# Changing a nanobody's contacts with ribosomal protein L7ae

The target was the 50S ribosomal protein L7ae from Bacillota, or possibly one domain of it. The site covered a beta strand, the helices on either side and nearby loops, offering hydrophobic side chains, charged groups and exposed backbone.

Target sequence: MSKIGAYVGLAQRSGSVLYGEDIICEKKNLAKVVLVSSTATDKYKERILKKMSCPVYIVDGLGEALHREGVNAIAITNDNLAKAVVGVLR

Starting nanobody: QVQLVESGGGLVQAGGSLRLSCAASGRISSSYAMGWFRQAPGKEREFVAAISWGKSVTYYADSVKGRFTISRDNAKNTVYLQMNSLKPEDTAVYYCAASRLFGYDWNEDYVNYWGQGTQVTVSS

Nothing here was measured, and every structure and outcome is a computed prediction. Residues are numbered sequentially along each chain, without an antibody numbering scheme, and all changes were made in the nanobody.

In the starting model, the nanobody's CDR2 lay against a target helix. Its Ser52, Gly54 and Ser56 hydrogen-bonded to target Glu46, while the backbone of Ser30 in CDR1 bonded to target Lys45. CDR3 ran along the strand, pairing the backbones of Arg100 and Phe102 with those of target Ile58 and Val56. This design served as the current lead at the outset.

## Step 1: Ser56 to Gly and Phe102 to Asn

Changing Ser56 to Gly and Phe102 to Asn gave a large predicted loss. Ser56 had bonded to target Glu46 through both backbone and side chain, and Phe102 had rested on target Leu49 while pairing with the strand.

The variant could not be placed reliably, so its contacts were unknown. Glycine has no hydroxyl to offer a carboxylate, and asparagine is a poor partner for leucine, so either change could have been responsible.

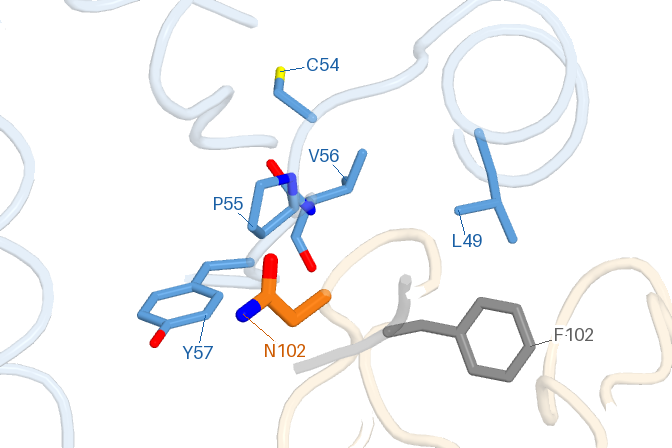
Phe102 to Asn, with the variant laid onto the earlier pose near target Leu49, Pro55, Val56 and Tyr57, showing the old side chain in gray, the new one in orange and target residues in blue. These views use one predicted model apiece and draw its polar contacts as dashes; the text goes by what most predictions agree on, which may be fewer bonds.

## Step 2: Gly54 to Ala and Tyr110 to His

A predicted loss followed when Gly54 to Ala was paired with Tyr110 to His. Ala54 kept the backbone hydrogen bond to target Glu46 and added packing against it and target Asp42. However, Tyr110 had lain against target Val86 and Arg90, and His110 found no lasting contact.

Elsewhere, nanobody Arg100 lost its hydrogen bonds to target Ile58, and nanobody Trp53 left target Val56. These losses probably outweighed the extra packing, though neither change was tested alone.

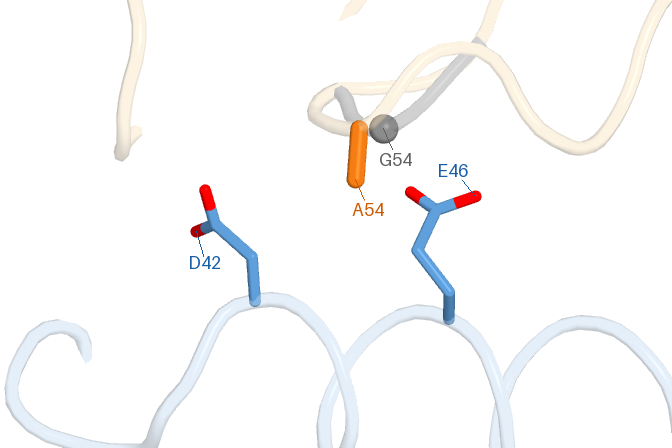
Gly54 to Ala beside target Asp42 and Glu46.

## Step 3: Leu101 to Trp

Leu101 to Trp produced a predicted loss. The leucine had sat against target Pro55 and Tyr57, while the tryptophan variant had no dependable placement. An indole offers more hydrophobic surface but also needs more room, and there were no trustworthy contacts to explain the result.

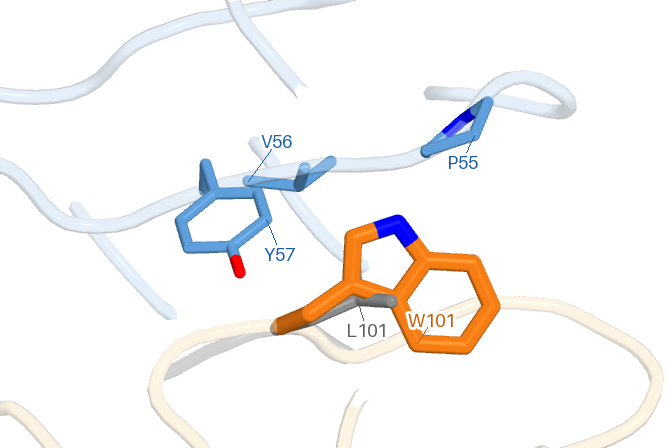
Leu101 to Trp near target Pro55, Val56 and Tyr57.

## Step 4: Trp53 to Ile

The change of Trp53 to Ile also came out as a predicted loss. Trp53 had covered target Val56 and Ile58, and without it the binding geometry became uncertain. Isoleucine is hydrophobic too, which suggested that this position needed the reach or flat face of the larger ring.

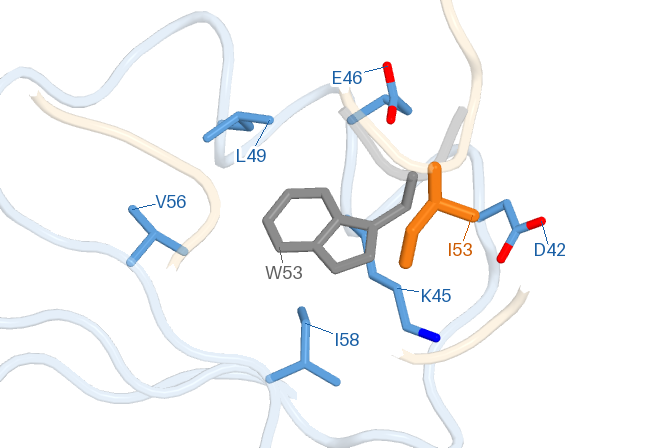
Trp53 to Ile among target Lys45, Glu46, Leu49, Val56 and Ile58.

## Step 5: Ser52 to Gly and Arg100 to Val

Together, Ser52 to Gly and Arg100 to Val caused a large predicted loss, leaving the starting design as the current lead. Ser52 had hydrogen-bonded to target Glu46. Arg100 had bonded to the backbone of target Ile58 and formed a salt bridge with target Asp60.

No convincing arrangement emerged for the variant. Valine could in principle still pair through its backbone, but the arginine's charge and the serine's hydroxyl were both gone, and either may have mattered.

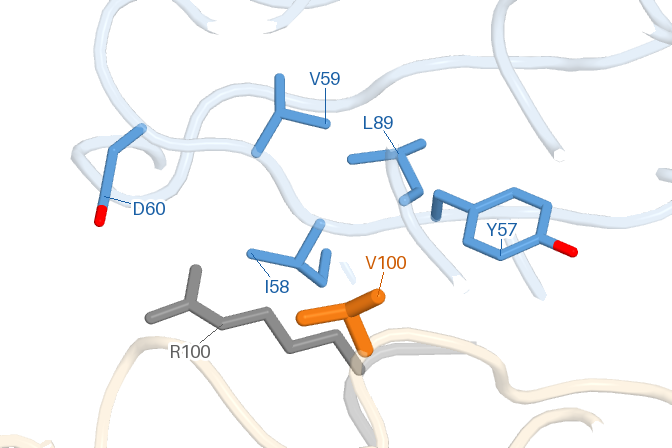
Arg100 to Val alongside target Tyr57, Ile58 and Asp60.

## Step 6: Leu101 to Trp and Asn112 to His

Combining Leu101 to Trp with Asn112 to His brought a large predicted gain, and both entered the current lead. Where leucine had reached only target Pro55 and Tyr57, Trp101 also met target Val33, Val56, Val86 and Leu89, spanning a hydrophobic patch between the sheet and the last helix. Asn112 had lacked a stable partner, whereas His112 hydrogen-bonded to the backbone of target Leu89.

The same tryptophan had lost ground alone in step 3, so His112 made the difference in that background. Its bond may have steadied CDR3 enough for the indole to settle. His112 was never tried without Trp101.

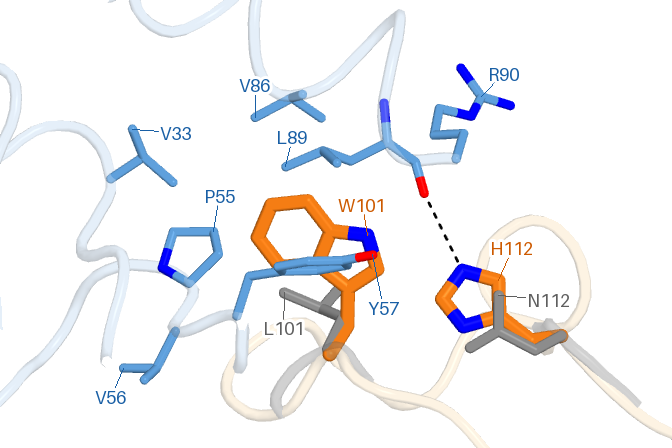
Leu101 to Trp and Asn112 to His with target Val33, Pro55, Tyr57, Val86 and Leu89.

## Step 7: Trp101 to Val and Tyr110 to Trp

Against the current lead, Trp101 to Val with Tyr110 to Trp was a large predicted loss. Of the broad patch under Trp101, valine retained only target Tyr57. Trp110 touched target Pro55 instead of the tyrosine's partners, Val86 and Arg90.

Nanobody Asp109 gained a backbone hydrogen bond to target Arg90, but nanobody Arg100 lost its side-chain bond to target Ile58. A large ring elsewhere in the loop apparently could not replace the one at 101.

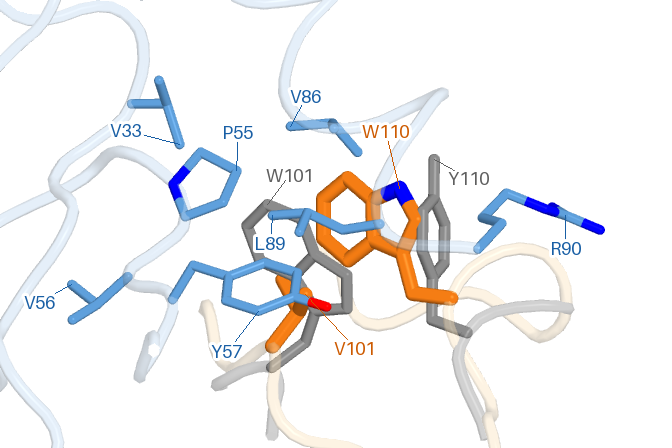
Trp101 to Val and Tyr110 to Trp near target Pro55, Tyr57, Val86 and Arg90.

## Step 8: Ser31 to Arg and Phe102 to His

Ser31 to Arg and Phe102 to His led to a large predicted loss. Ser31 had only grazed target Ser38 and Ile58, while Phe102 had contacted target Leu49 and Val56. The new complex was too uncertain to read. Histidine may have been too polar for the leucine, or arginine may have been crowded or repelled near target Lys45.

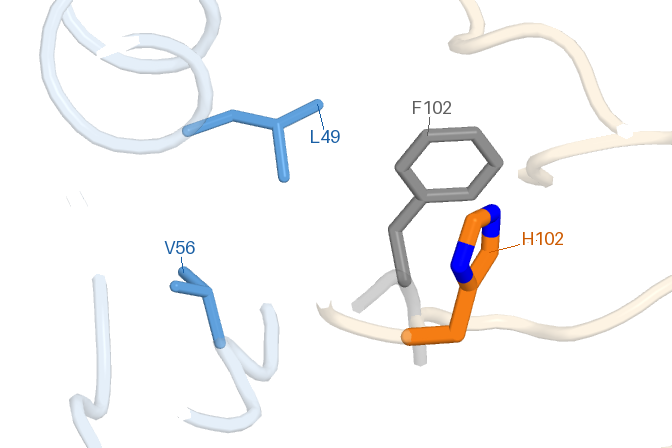
Phe102 to His next to target Leu49 and Val56.

## Step 9: Tyr104 to Phe and Tyr110 to Gly

The result of Tyr104 to Phe plus Tyr110 to Gly was a large predicted loss. Neither ring at 104 held a consistent target contact in these models. Tyr110 had leaned on target Val86 and Arg90, but glycine merely brushed the arginine.

Nanobody Trp101 also came away from target Val33 and Val56, and nanobody Arg100 from target Tyr57. Tyr110 may therefore have supported the surrounding loop, although the missing hydroxyl at 104 could have contributed.

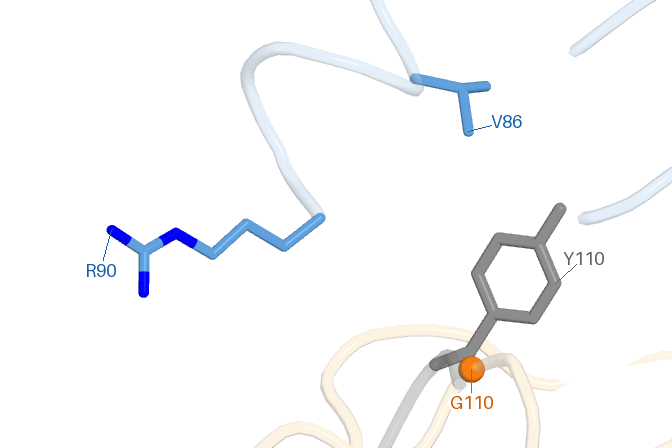
Tyr110 to Gly opposite target Val86 and Arg90.

## Step 10: Trp101 to Asn and His112 to Asn

A large predicted loss came from Trp101 to Asn with His112 to Asn. The small, polar Asn101 kept only target Tyr57 from the hydrophobic patch. Asn112 skimmed target Leu89 and Arg90 without making the histidine's hydrogen bond, and nanobody Trp53 lost target Val56. Both features acquired in step 6 disappeared at once, so their shares could not be separated.

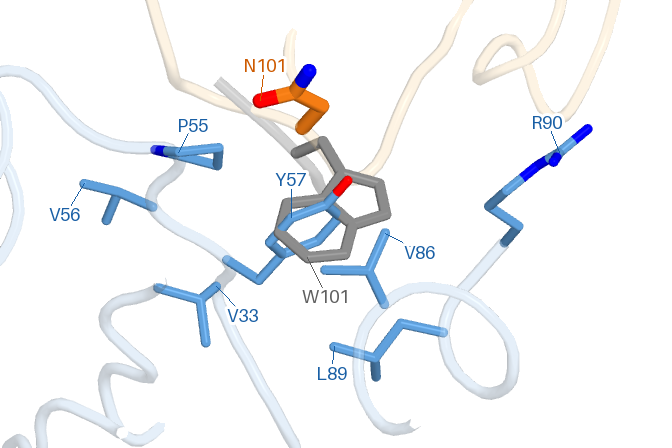
Trp101 to Asn with target Val33, Pro55, Tyr57, Val86 and Leu89.

## Step 11: Ser31 to Asn and Phe102 to Tyr

Ser31 to Asn and Phe102 to Tyr yielded a predicted gain, and both were carried forward. Asn31 packed against target Ser38 and Ile58, which serine had scarcely reached, and hydrogen-bonded to target Lys45. Tyr102 preserved the phenylalanine's packing with target Leu49 and backbone pairing with target Val56.

The gain came even though nanobody Trp53 slipped off target Val56. The new contacts suggested that a somewhat longer, neutral polar side chain suited position 31, but neither change was isolated.

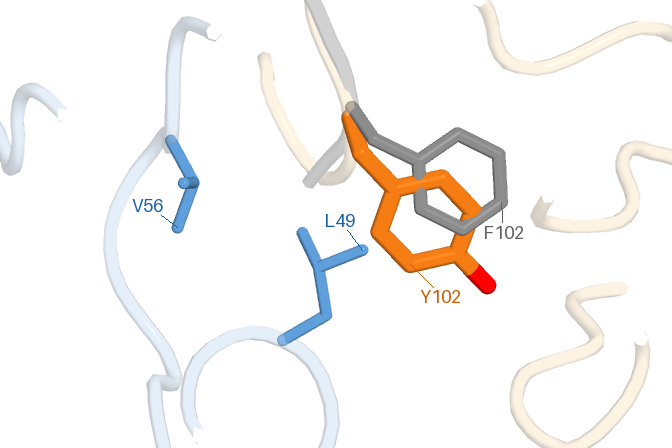
Phe102 to Tyr beside target Leu49 and Val56.

## Step 12: Asn31 to Glu and Val57 to Arg

Introducing Asn31 to Glu and Val57 to Arg meant a large predicted loss. Asn31 had engaged target Ser38, Lys45 and Ile58, and nanobody Val57 had nestled against target Leu49 and Lys50. The variant's position on the target was unresolved.

Arginine at 57 would have put a positive charge near target Lys50, a plausible penalty. Glutamate might have attracted target Lys45, but any such benefit did not rescue the pair.

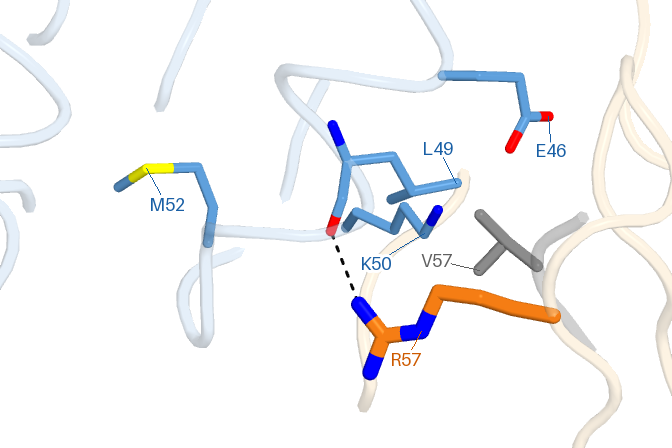
Val57 to Arg near target Glu46, Leu49, Lys50 and Met52.

## Step 13: Tyr104 to Gly

Tyr104 to Gly registered a predicted loss. In the current lead from step 11, Tyr104 lay against target Pro55 and Val86, and glycine kept neither contact. Nanobody Tyr110 picked up target Tyr57 as nanobody Arg100 lost it, and nanobody Trp101 withdrew from target Val33 and Val56.

This resembled step 9. Replacing a CDR3 tyrosine with flexible glycine seemed to loosen the packing of its neighbours as well.

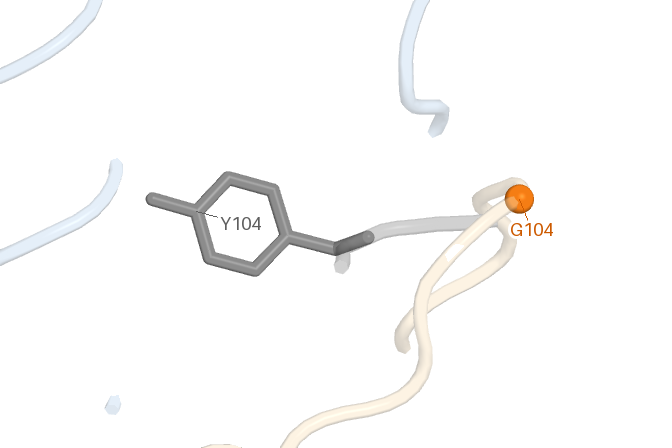
Tyr104 to Gly, with the old nanobody laid onto the new pose and no target residue near enough to draw.

## Step 14: Gly103 to Thr

With Gly103 to Thr there was a predicted gain, and the variant became the current lead. Glycine had made only glancing contact with target Pro55, whereas threonine packed against it. Nanobody Trp53 gained target Leu49 and recovered Val56, while nanobody Tyr104 moved from target Pro55 and Val86 to target Ser53.

As the only change, threonine earned the credit. Its branched side chain may have both filled space beside the proline and restricted the loop's movement.

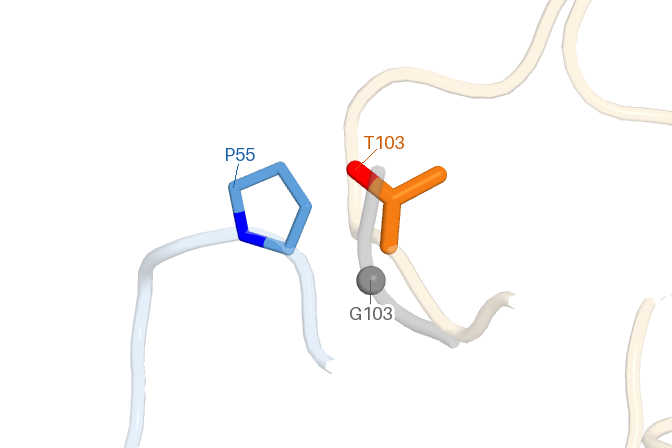
Gly103 to Thr next to target Pro55.

## Step 15: Ser52 to Asp

Ser52 to Asp resulted in a large predicted loss. Serine had hydrogen-bonded to target Glu46, but aspartate placed a negative charge beside that carboxylate. The backbone bond from nanobody Gly54 to the same glutamate vanished too. Trading a donor for a like charge most likely disturbed the way CDR2 cradled this residue.

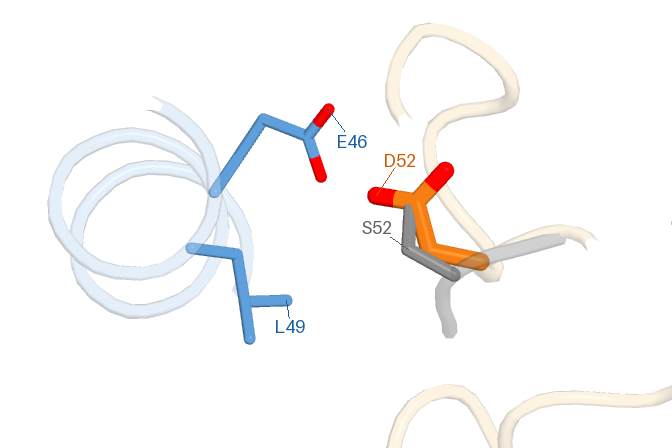
Ser52 to Asp near target Glu46 and Leu49.

## Step 16: Tyr102 to Arg

For Tyr102 to Arg, the predicted loss was large. Tyrosine had covered target Leu49 and paired with the backbone of target Val56. Arginine instead packed against and hydrogen-bonded to target Tyr57, and the nanobody shifted.

Its Trp53 left target Lys45, Leu49 and Val56 for Asp42, its Trp101 reached target Leu49, and its Thr103 bonded to the backbone of target Cys54. These new contacts did not compensate, suggesting that the ring at 102 had helped keep CDR3 aligned with the strand.

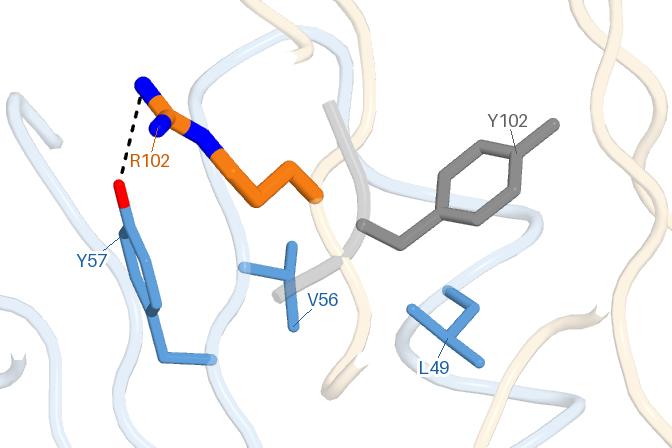
Tyr102 to Arg with target Leu49, Val56 and Tyr57.

## The resulting design and what the target favored

The best design came from step 14 and represented a large predicted gain over the start, with a confidently modelled interface. It carried Ser31 to Asn, Leu101 to Trp, Phe102 to Tyr, Gly103 to Thr and Asn112 to His.

Final nanobody: QVQLVESGGGLVQAGGSLRLSCAASGRISSNYAMGWFRQAPGKEREFVAAISWGKSVTYYADSVKGRFTISRDNAKNTVYLQMNSLKPEDTAVYYCAASRWYTYDWNEDYVHYWGQGTQVTVSS

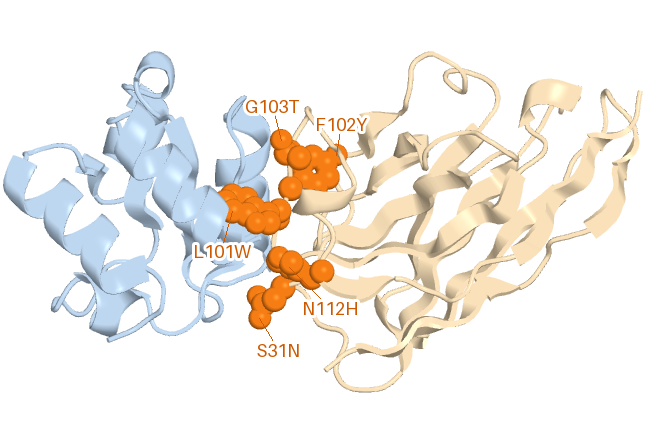
The final complex, with the target in pale blue, the nanobody in pale orange and side chains that differ from the start as orange spheres.

Along the target strand, the predictions favored backbone pairing through nanobody positions 100 and 102, with arginine at 100 reaching target Asp60 and phenylalanine or tyrosine at 102 covering target Leu49. On the hydrophobic patch they favored Trp101, provided His112 accompanied it. Nanobody Thr103, Tyr104 and Tyr110 supplied the surrounding packing, and in the final model its Asp109 formed a salt bridge with target Arg90.

Around target Glu46, the preferred designs kept neutral hydrogen-bond donors from nanobody Ser52, Ser56 and the Gly54 backbone. Beside these sat the broad ring of Trp53 and the compact, hydrophobic Val57, with Ser30 and Asn31 offering polar partners to target Lys45.

The predictions argued most directly against aspartate at nanobody position 52, a smaller aliphatic residue at 53, arginine at 102 and glycine at 104. Small residues at 101, asparagine or histidine at 102, charges at 31 and 57, and replacements for Tyr110 also looked best avoided, though that evidence came only from paired changes.